User: A glutamate on one of this target's strands sits amid the nanobody's valines and arginines. The target is a molybdate ABC transporter substrate-binding protein from Tumebacillus.

Target sequence: MKKSWLLLPIAGLLALGCATAEPVVQKEEIILSAAASLAEPLETIKANFEKEHKDVAVTINLGASGTLQKQIEQGAPADLFWSAGKGQMDALEKQGLLVDGTRRDAAVNRLVLIVPSEGKQASALTSLADLAKPDINKIGLGTPETVPAGKYAQEALTHEGVWDVVQPKGVFGKDVKQVLTYVERGDVDAGIVYRSDALSSNKVKIAVTAPEASHSPIVYPLAVLKQTKHQEKSQKLLDYLTNEQSQAILEKAGFDKK

Starting nanobody: QVQLVESGGGLVQPGGSLRLSCVASGFTVSSYVMNWFRQAPGKEREFVAGVVSRDGRIYYADSVKGRFTVSRDDAKNTVYLQMNSLKPEDTGVYYCKRQGRRVYDVLWGQGTQVTVSS

The two are predicted to dock like this:
Amino acid sequence: MKKSWLLLPIAGLLALGCATAEPVVQKEEIILSAAASLAEPLETIKANFEKEHKDVAVTINLGASGTLQKQIEQGAPADLFWSAGKGQMDALEKQGLLVDGTRRDAAVNRLVLIVPSEGKQASALTSLADLAKPDINKIGLGTPETVPAGKYAQEALTHEGVWDVVQPKGVFGKDVKQVLTYVERGDVDAGIVYRSDALSSNKVKIAVTAPEASHSPIVYPLAVLKQTKHQEKSQKLLDYLTNEQSQAILEKAGFDKK
Amino acid sequence: QVQLVESGGGLVQPGGSLRLSCVASGFTVSSYVMNWFRQAPGKEREFVAGVVSRDGRIYYADSVKGRFTVSRDDAKNTVYLQMNSLKPEDTGVYYCKRQGRRVYDVLWGQGTQVTVSS
């Protein structure tokens, strides 16, 4: 990392311009409103960016993407938005709230079938269709109506022709964390979560990655917001979030490049 | 201990004024993005006003622009919300929020009730 910033001396109170005084680096505050699922990789990326850009402080406002969308529409401070869903970003774009040309699908997630890392699996699971086998009895899913991963799971299982057989086997959780817990504890035979959820646990393993064609794309669009007063630094952060170093950190957390 | 304590809520007639205070303990408000939110019964919390301390940016929800003013007193470690020309639609619990320096370091106050009615 190149330390390219110069510290400016502060000499205002001393007539002699004290050579030993270190200047205070003025920092611009850049606010990134981001999907909560990005929290852990963003902590590292933020630290790396701030180390390279000593004149910027990055504040990350985490939340559900729908809540963050509403906050932005209400005028809450934010310079960039990183959504867990295409729809939230589309809504802001339709309202003219993005800086034109800054929208990126900056990360993707994968839908995965997980099993307990210890214990016996009733069957070898090599496809989602294997969930229809008679010795698979309980399957952890997010509730499709309220949990995005549950909706993606329903899409994938419908595409594979097994939703009607799998649905009665469902143990429906209120969120992906609850589904992950069901599998960790062995309360279900298998579960469907995001790849990033699966990688956060050493008590589960990934048996199957759902084909991308089996469900709607799980994209995390990123953009600079029109309300920003720091467009140059916001663009620098956007470019940094999409560079190879930051994308490698996202990949370690279970996200992929688009 | 790190906390935010709101005060200054109450019952006021339409057209009246209130000044809310958010007193911070255990950290310095001048180092953080500080926001006011409100919540009417049965509704989600909504953004009202905010200040970005490092660069002085101030933001208002469209519904309160021209009527509310957010300010900060660093010597008292306090963020204020001056609410003028109050309407029944402004009724709700008002919360102070601090954005954290780390991703998980968000802090909310307990809230203060504002009721605007005849």
């Amino acid at each position: 990392m190149k330390k390219s910033w110069l510290l400016l001396p502060i000499a205002g109170l001393l007539a002699l311009g004290c050579a030993t005084a270190e200047p205070v680096v003025q920092k611009e505050e850049i606010i990134l409103s981001a999907a909560a699922s990005l929290a852990e990789p963003l902590e590292t990326i933020k630290a790396n960016f701030e180390k390279e850009h000593k004149d910027v402080a990055v504040t990350i406002n985490l939340g559900a993407s729908g809540t963050l969308q509403k906050q932005i529409e209400q005028g809450a401070p934010a310079d960039l938005f990183w959504s867990a869903g295409k729809g939230q970003m589309d809504a802001l774009e339709k309202q003219g709230l993005l800086v034109d040309g800054t929208r990126r699908d900056a990360a993707v997630n994968r839908l995965v079938l997980i099993v307990p890392s210890e214990g016996k699996q009733a069957s070898a699971l090599t496809s989602l269709a294997d969930l229809a086998k008679p010795d698979i009895n309980k399957i952890g899913l997010g509730t499709p109506e309220t949990v995005p991963a549950g909706k993606y799971a329903q899409e994938a299982l419908t595409h594979e022709g097994v939703w009607d057989v799998v649905q009665p086997k469902g143990v429906f959780g209120k969120d992906v964390k609850q589904v992950l817990t069901y599998v960790e504890r062995g309360d279900v035979d298998a579960g469907i979560v995001y790849r990033s959820d699966a990688l956060s646990s050493n008590k589960v393993k990934i048996a199957v990655t759902a084909p991308e064609a089996s469900h709607s794309p799980i994209v995390y669009p990123l953009a600079v917001l029109k309300q920003t007063k720091h467009q140059e630094k916001s663009q620098k952060l956007l470019d940094y979030l999409t560079n190879e170093q930051s994308q490698a950190i996202l990949e370690k957390a279970g996200f992929d490049k688009k | 201990q790190v906390q935010l304590v709101e005060s200054g809520g109450g019952l006021v007639q339409p057209g009246g004024s209130l000044r809310l205070s958010c007193v911070a303990s255990g950290f310095t408000v001048s180092s953080y993005v500080m926001n006011w939110f409100r919540q009417a019964p049965g509704k989600e919390r909504e953004f009202v006003a905010g200040v970005v301390s490092r660069d002085g940016r101030i933001y208002y929800a469209d519904s309160v622009k021209g009527r509310f003013t957010v300010s900060r007193d660093d010597a008292k470690n306090t963020v204020y919300l001056q609410m003028n020309s109050l309407k029944p639609e402004d009724t709700g619990v008002y919360y102070c929020k601090r954005q954290g320096r780390r991703v998980y370091d968000v802090l909310w106050g307990q809230g203060t009730q504002v009721t605007v009615s005849s």

How do they meet?

Model: That glutamate is the target's Glu29, numbering each chain sequentially, and the binder's CDR1 and CDR2 surround it. CDR3 reaches across neighbouring strands to a helix, while the framework rests against the target's Gln71 and the stretch from Gln74 to Pro77. All structures and outcomes here come from computation, not experiment.

User: Evaluate Y59Q against the starting design, our reference.

Model: It is predicted to outperform the reference. In CDR2, the binder's Tyr59 only packs against the target's Pro77. Glutamine keeps that contact and adds hydrogen bonds to Gln227 and the backbone of Gly75, so a flexible amide seems to suit these loops. This variant becomes the reference.

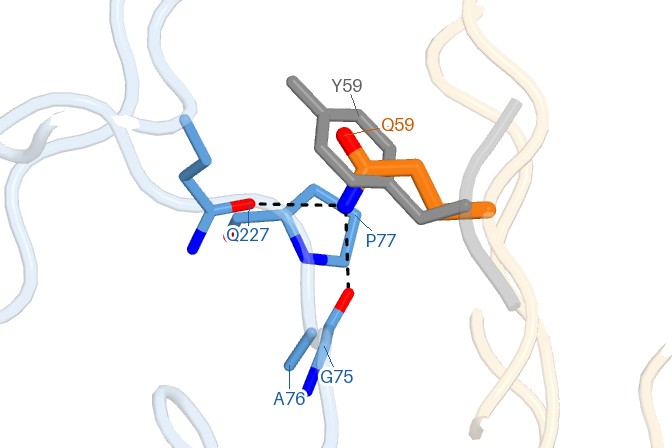
Y59Q near the target's Gly75, Pro77 and Gln227, with the old side chain gray, the new one orange and target residues blue. In every panel, a dashed line is a polar contact in that particular model; only those that persist from model to model count as bonds in the text.

User: How is binding affected by K97Q?

Model: Very negatively, in the prediction. Lys97, at the base of CDR3, hydrogen-bonds to the target's Asn61, whereas the shorter, neutral glutamine finds no stable partner. The binder's Arg54 also loses its salt bridge to Glu29, and new hydrogen bonds there apparently do not compensate. Lys97 stays.

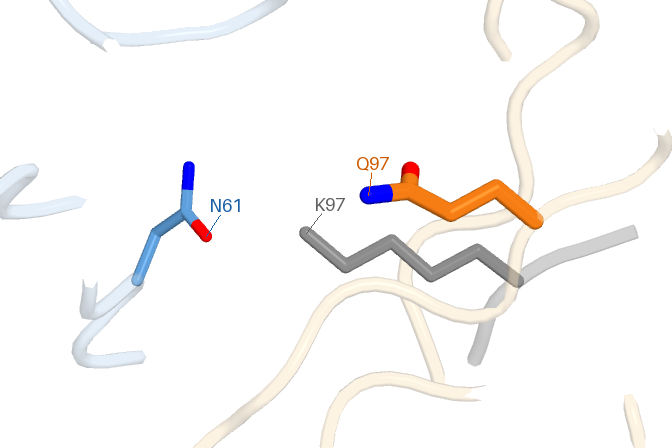
K97Q beside the target's Asn61.

User: Is binding diminished in the Y104F variant?

Model: Yes, it is predicted to be diminished. Both rings at this CDR3 position lie against the target's Ala39, and the binder's Arg57 even gains a hydrogen bond to His230. The substitution removes only a hydroxyl, and the contacts do not explain the loss. Tyr104 is kept.

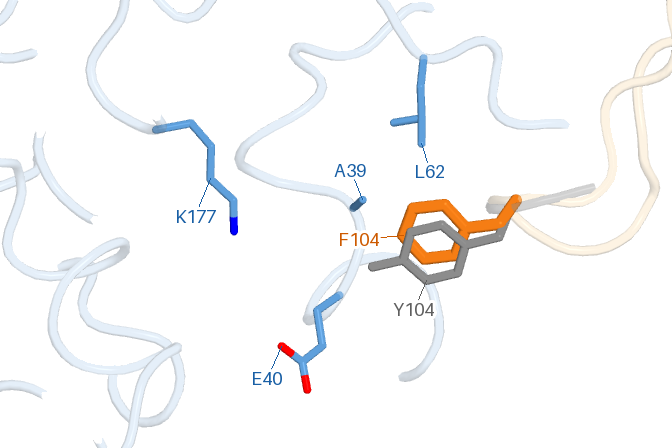
Y104F with the target's Ala39, Glu40 and Leu62.

User: Would Y104P make the nanobody bind any differently from the reference?

Model: Yes, it is expected to bind far more weakly, and no reliable complex emerges. Proline removes the aromatic ring that covers the target's Ala39 and restricts the backbone, either of which could unsettle CDR3.

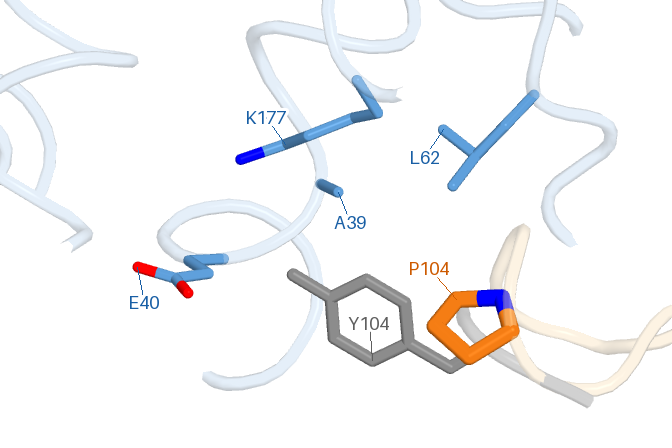
Y104P overlaid on the earlier design's pose, near the target's Ala39, Glu40 and Leu62.

User: Does the V103S variant hold onto the target as well as the reference?

Model: No, its predicted hold is much poorer. Val103 in CDR3 nestles against the target's Ala39, Leu42, Glu43 and Ile60, with a backbone hydrogen bond to Glu43. With serine, the binder has no convincing placement. A small polar group probably cannot fill this largely hydrophobic patch.

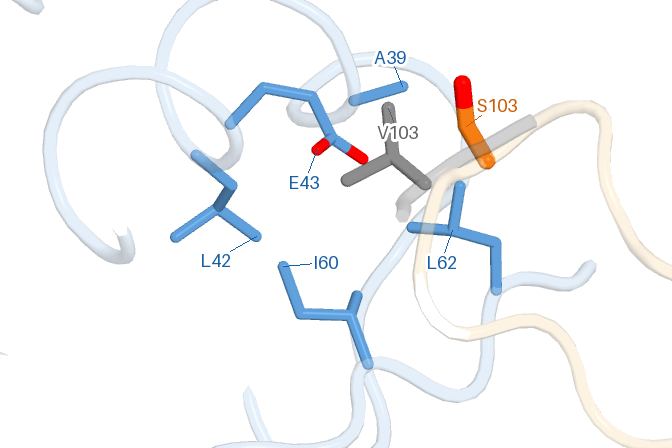
V103S among the target's Ala39, Leu42, Glu43 and Ile60.

User: Tell me whether V103R tends to improve or spoil binding.

Model: It tends to spoil predicted binding badly, leaving no dependable bound structure. Arginine might seem a good partner for the target's Glu43, but it brings length and charge to the spot where valine packs. Together with serine, this suggests a need for something compact and nonpolar. Val103 remains.

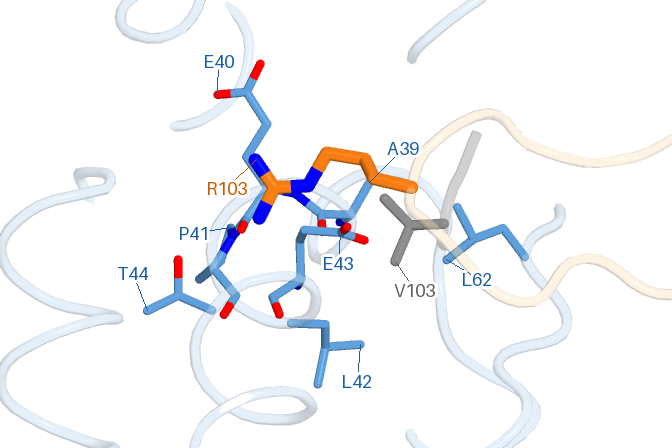
V103R superposed on the earlier design's pose, near the target's Ala39, Leu42 and Glu43.

User: Evaluate Q99Y together with G100A.

Model: The pair is predicted to beat the reference. In CDR3, Gln99 packs only on the target's Asn61, while tyrosine spreads across Ile31, Thr59 and Asn61, as a broad ring can on a sheet. Ala100, like the glycine before it, just grazes Thr59 and Ile60, though it may stiffen the loop. Neither substitution can take sole credit, and both enter the reference.

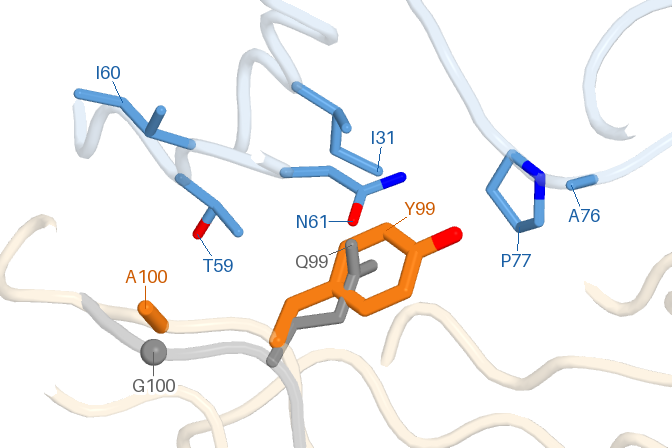
Q99Y and G100A with the target's Ile31, Thr59, Ile60 and Asn61.

User: What does V33S do to binding?

Model: It is predicted to harm it greatly. Val33 in CDR1 packs against the target's Glu29 and Ile31, and serine trades that for a hydrogen bond to Glu29. The binder's Ser53 and Arg54 also gain hydrogen bonds there, but Gln59 loses its bond to Gly75 and Arg57 leaves Lys229. Nonpolar packing seems worth more here than added polar contacts, so valine stays.

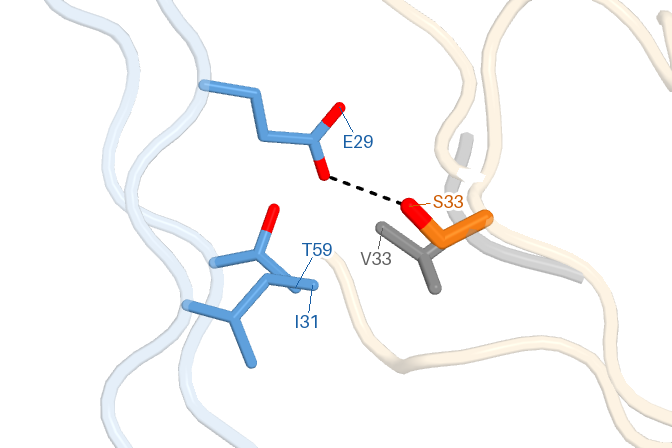
V33S beside the target's Glu29, Ile31 and Thr59.

User: Does A100L diminish binding?

Model: Yes, severely in the model, which yields no trustworthy pose. The binder's Ala100 only brushes the target's Thr59 and Ile60, but light contact need not mean spare room. Leucine may crowd that strand or distort CDR3. Alanine is retained.

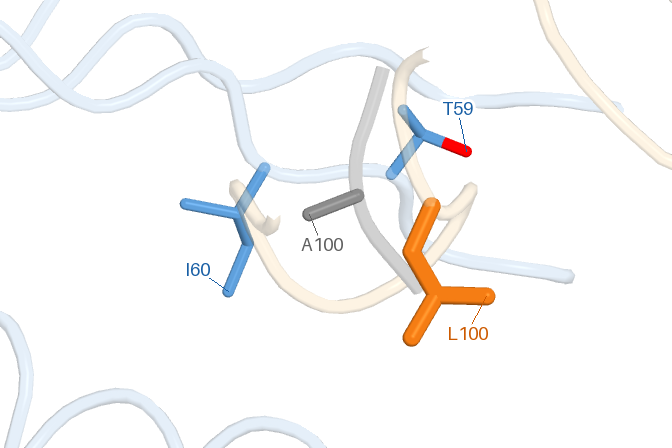
A100L placed on the earlier design's pose, by the target's Thr59 and Ile60.

User: Would Y99Q with R102K bind any differently from the reference?

Model: Yes, much more weakly by prediction. Returning to glutamine keeps contact with the target's Asn61 but gives up Ile31 and Thr59. Further along CDR3, Arg102 packs and forms a salt bridge with the target's Glu43, which lysine scarcely touches despite having the same charge. Either loss could matter, and neither substitution is kept.

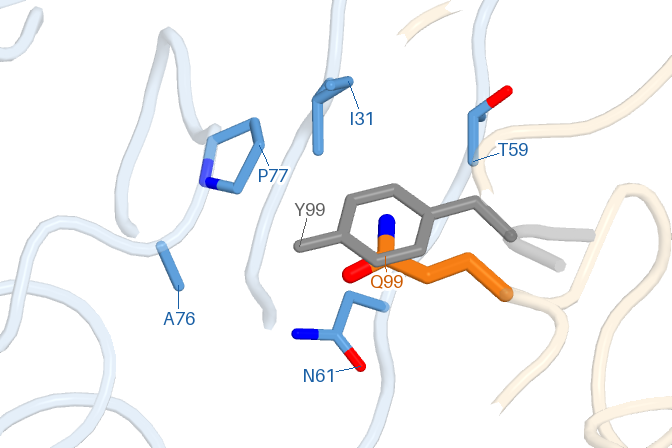
Y99Q with the target's Ile31, Thr59 and Asn61.

User: Does the Y99N variant hold on as well as the reference?

Model: No, it is expected to hold on far less well. Asparagine touches the target's Thr59 but misses Ile31 and Asn61. The binder's Val103 exchanges Ile60 for Leu62, and Tyr104 gains a hydrogen bond to Glu40. Since Ala100 is unchanged, this shows that Tyr99 matters in its own right, probably through its broad coverage of the sheet.

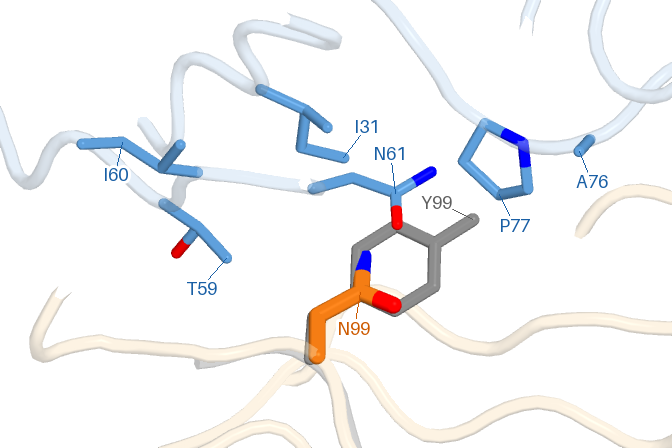
Y99N near the target's Ile31, Thr59, Ile60 and Asn61.

User: Do A100V and R102V together improve or spoil binding?

Model: They spoil it greatly in the prediction, and no credible complex forms. Valine at binder position 100 adds branching next to the target's Thr59 and Ile60, while valine at 102 cannot form arginine's salt bridge to Glu43. Crowding would fit the leucine result, but the two effects cannot be separated. The reference is unchanged.

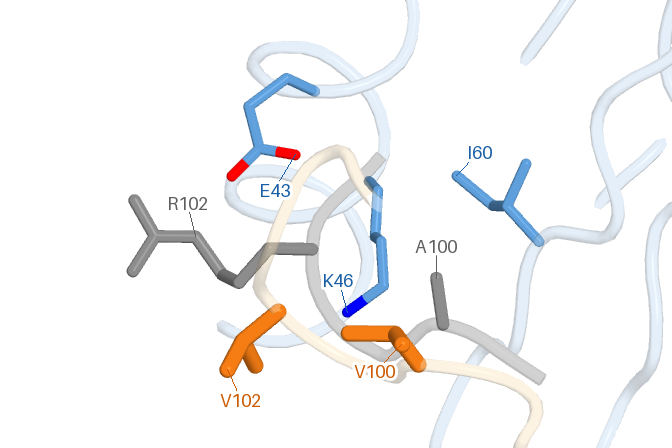
A100V and R102V overlaid on the earlier design's pose, with the target's Glu43, Lys46 and Ile60.

User: Evaluate R57S combined with K97S.

Model: This variant is predicted to fall far below the reference, without a well-defined pose. Arg57 in CDR2 forms a salt bridge with the target's Asp79, hydrogen-bonds to the Glu29 backbone and rests on Lys229. Lys97 bonds to Asn61. Serines are uncharged and probably too short for these roles, though the pair cannot show how much Arg57 alone matters. Both original residues stay.

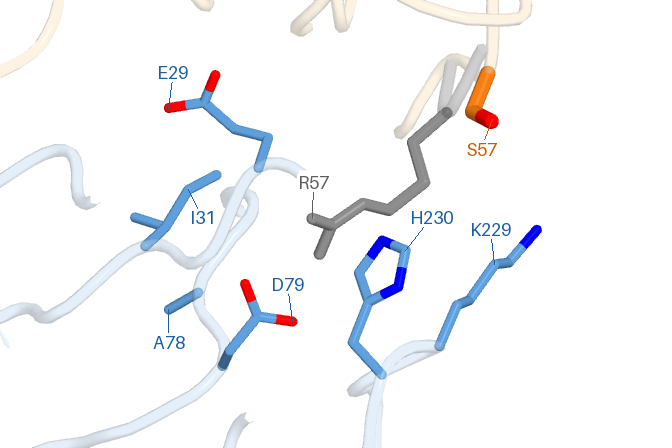
R57S superposed on the earlier design's pose, near the target's Glu29, Asp79 and Lys229.

User: And how is binding affected by V33W?

Model: Very negatively, according to the model, which cannot place the binder with confidence. Tryptophan is hydrophobic but probably too bulky for valine's place against the target's Glu29 and Ile31. Taken with the serine result, this suggests that both size and nonpolar character count.

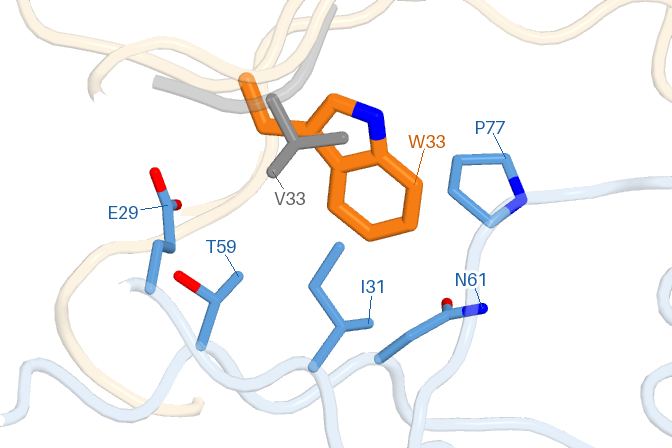
V33W among the target's Glu29, Ile31 and Thr59.

User: Which design comes out best, and what does this target want?

Model: The best carries Y59Q, Q99Y and G100A. It is predicted to bind far better than the start, with a confidently modelled interface.

Final sequence: QVQLVESGGGLVQPGGSLRLSCVASGFTVSSYVMNWFRQAPGKEREFVAGVVSRDGRIQYADSVKGRFTVSRDDAKNTVYLQMNSLKPEDTGVYYCKRYARRVYDVLWGQGTQVTVSS

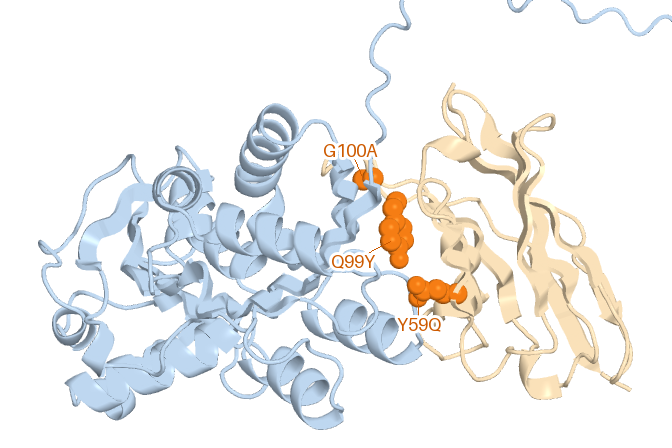
The whole final complex, with the target pale blue, the binder pale orange and side chains differing from the start as orange spheres.

The predictions favor compact nonpolar side chains at binder positions 33 and 103, against the target's Ile31 and its Ala39 and Ile60 patch respectively. They favor Tyr99 across the sheet, a small residue at 100 and Tyr104 over Ala39. Among polar contacts, they favor Gln59 reaching the target's Gly75 and Gln227, and Lys97 reaching Asn61.

The binder's Arg54, Arg57 and Arg102 pair with the target's Glu29, Asp79 and Glu43, and framework Phe37 and Phe47 add packing, although none of these is varied alone. The predictions argue against bulk at 33, 100 or 103, proline at 104, shortening the positively charged side chains, and trading close packing at 33, 99 or 103 for a small polar group.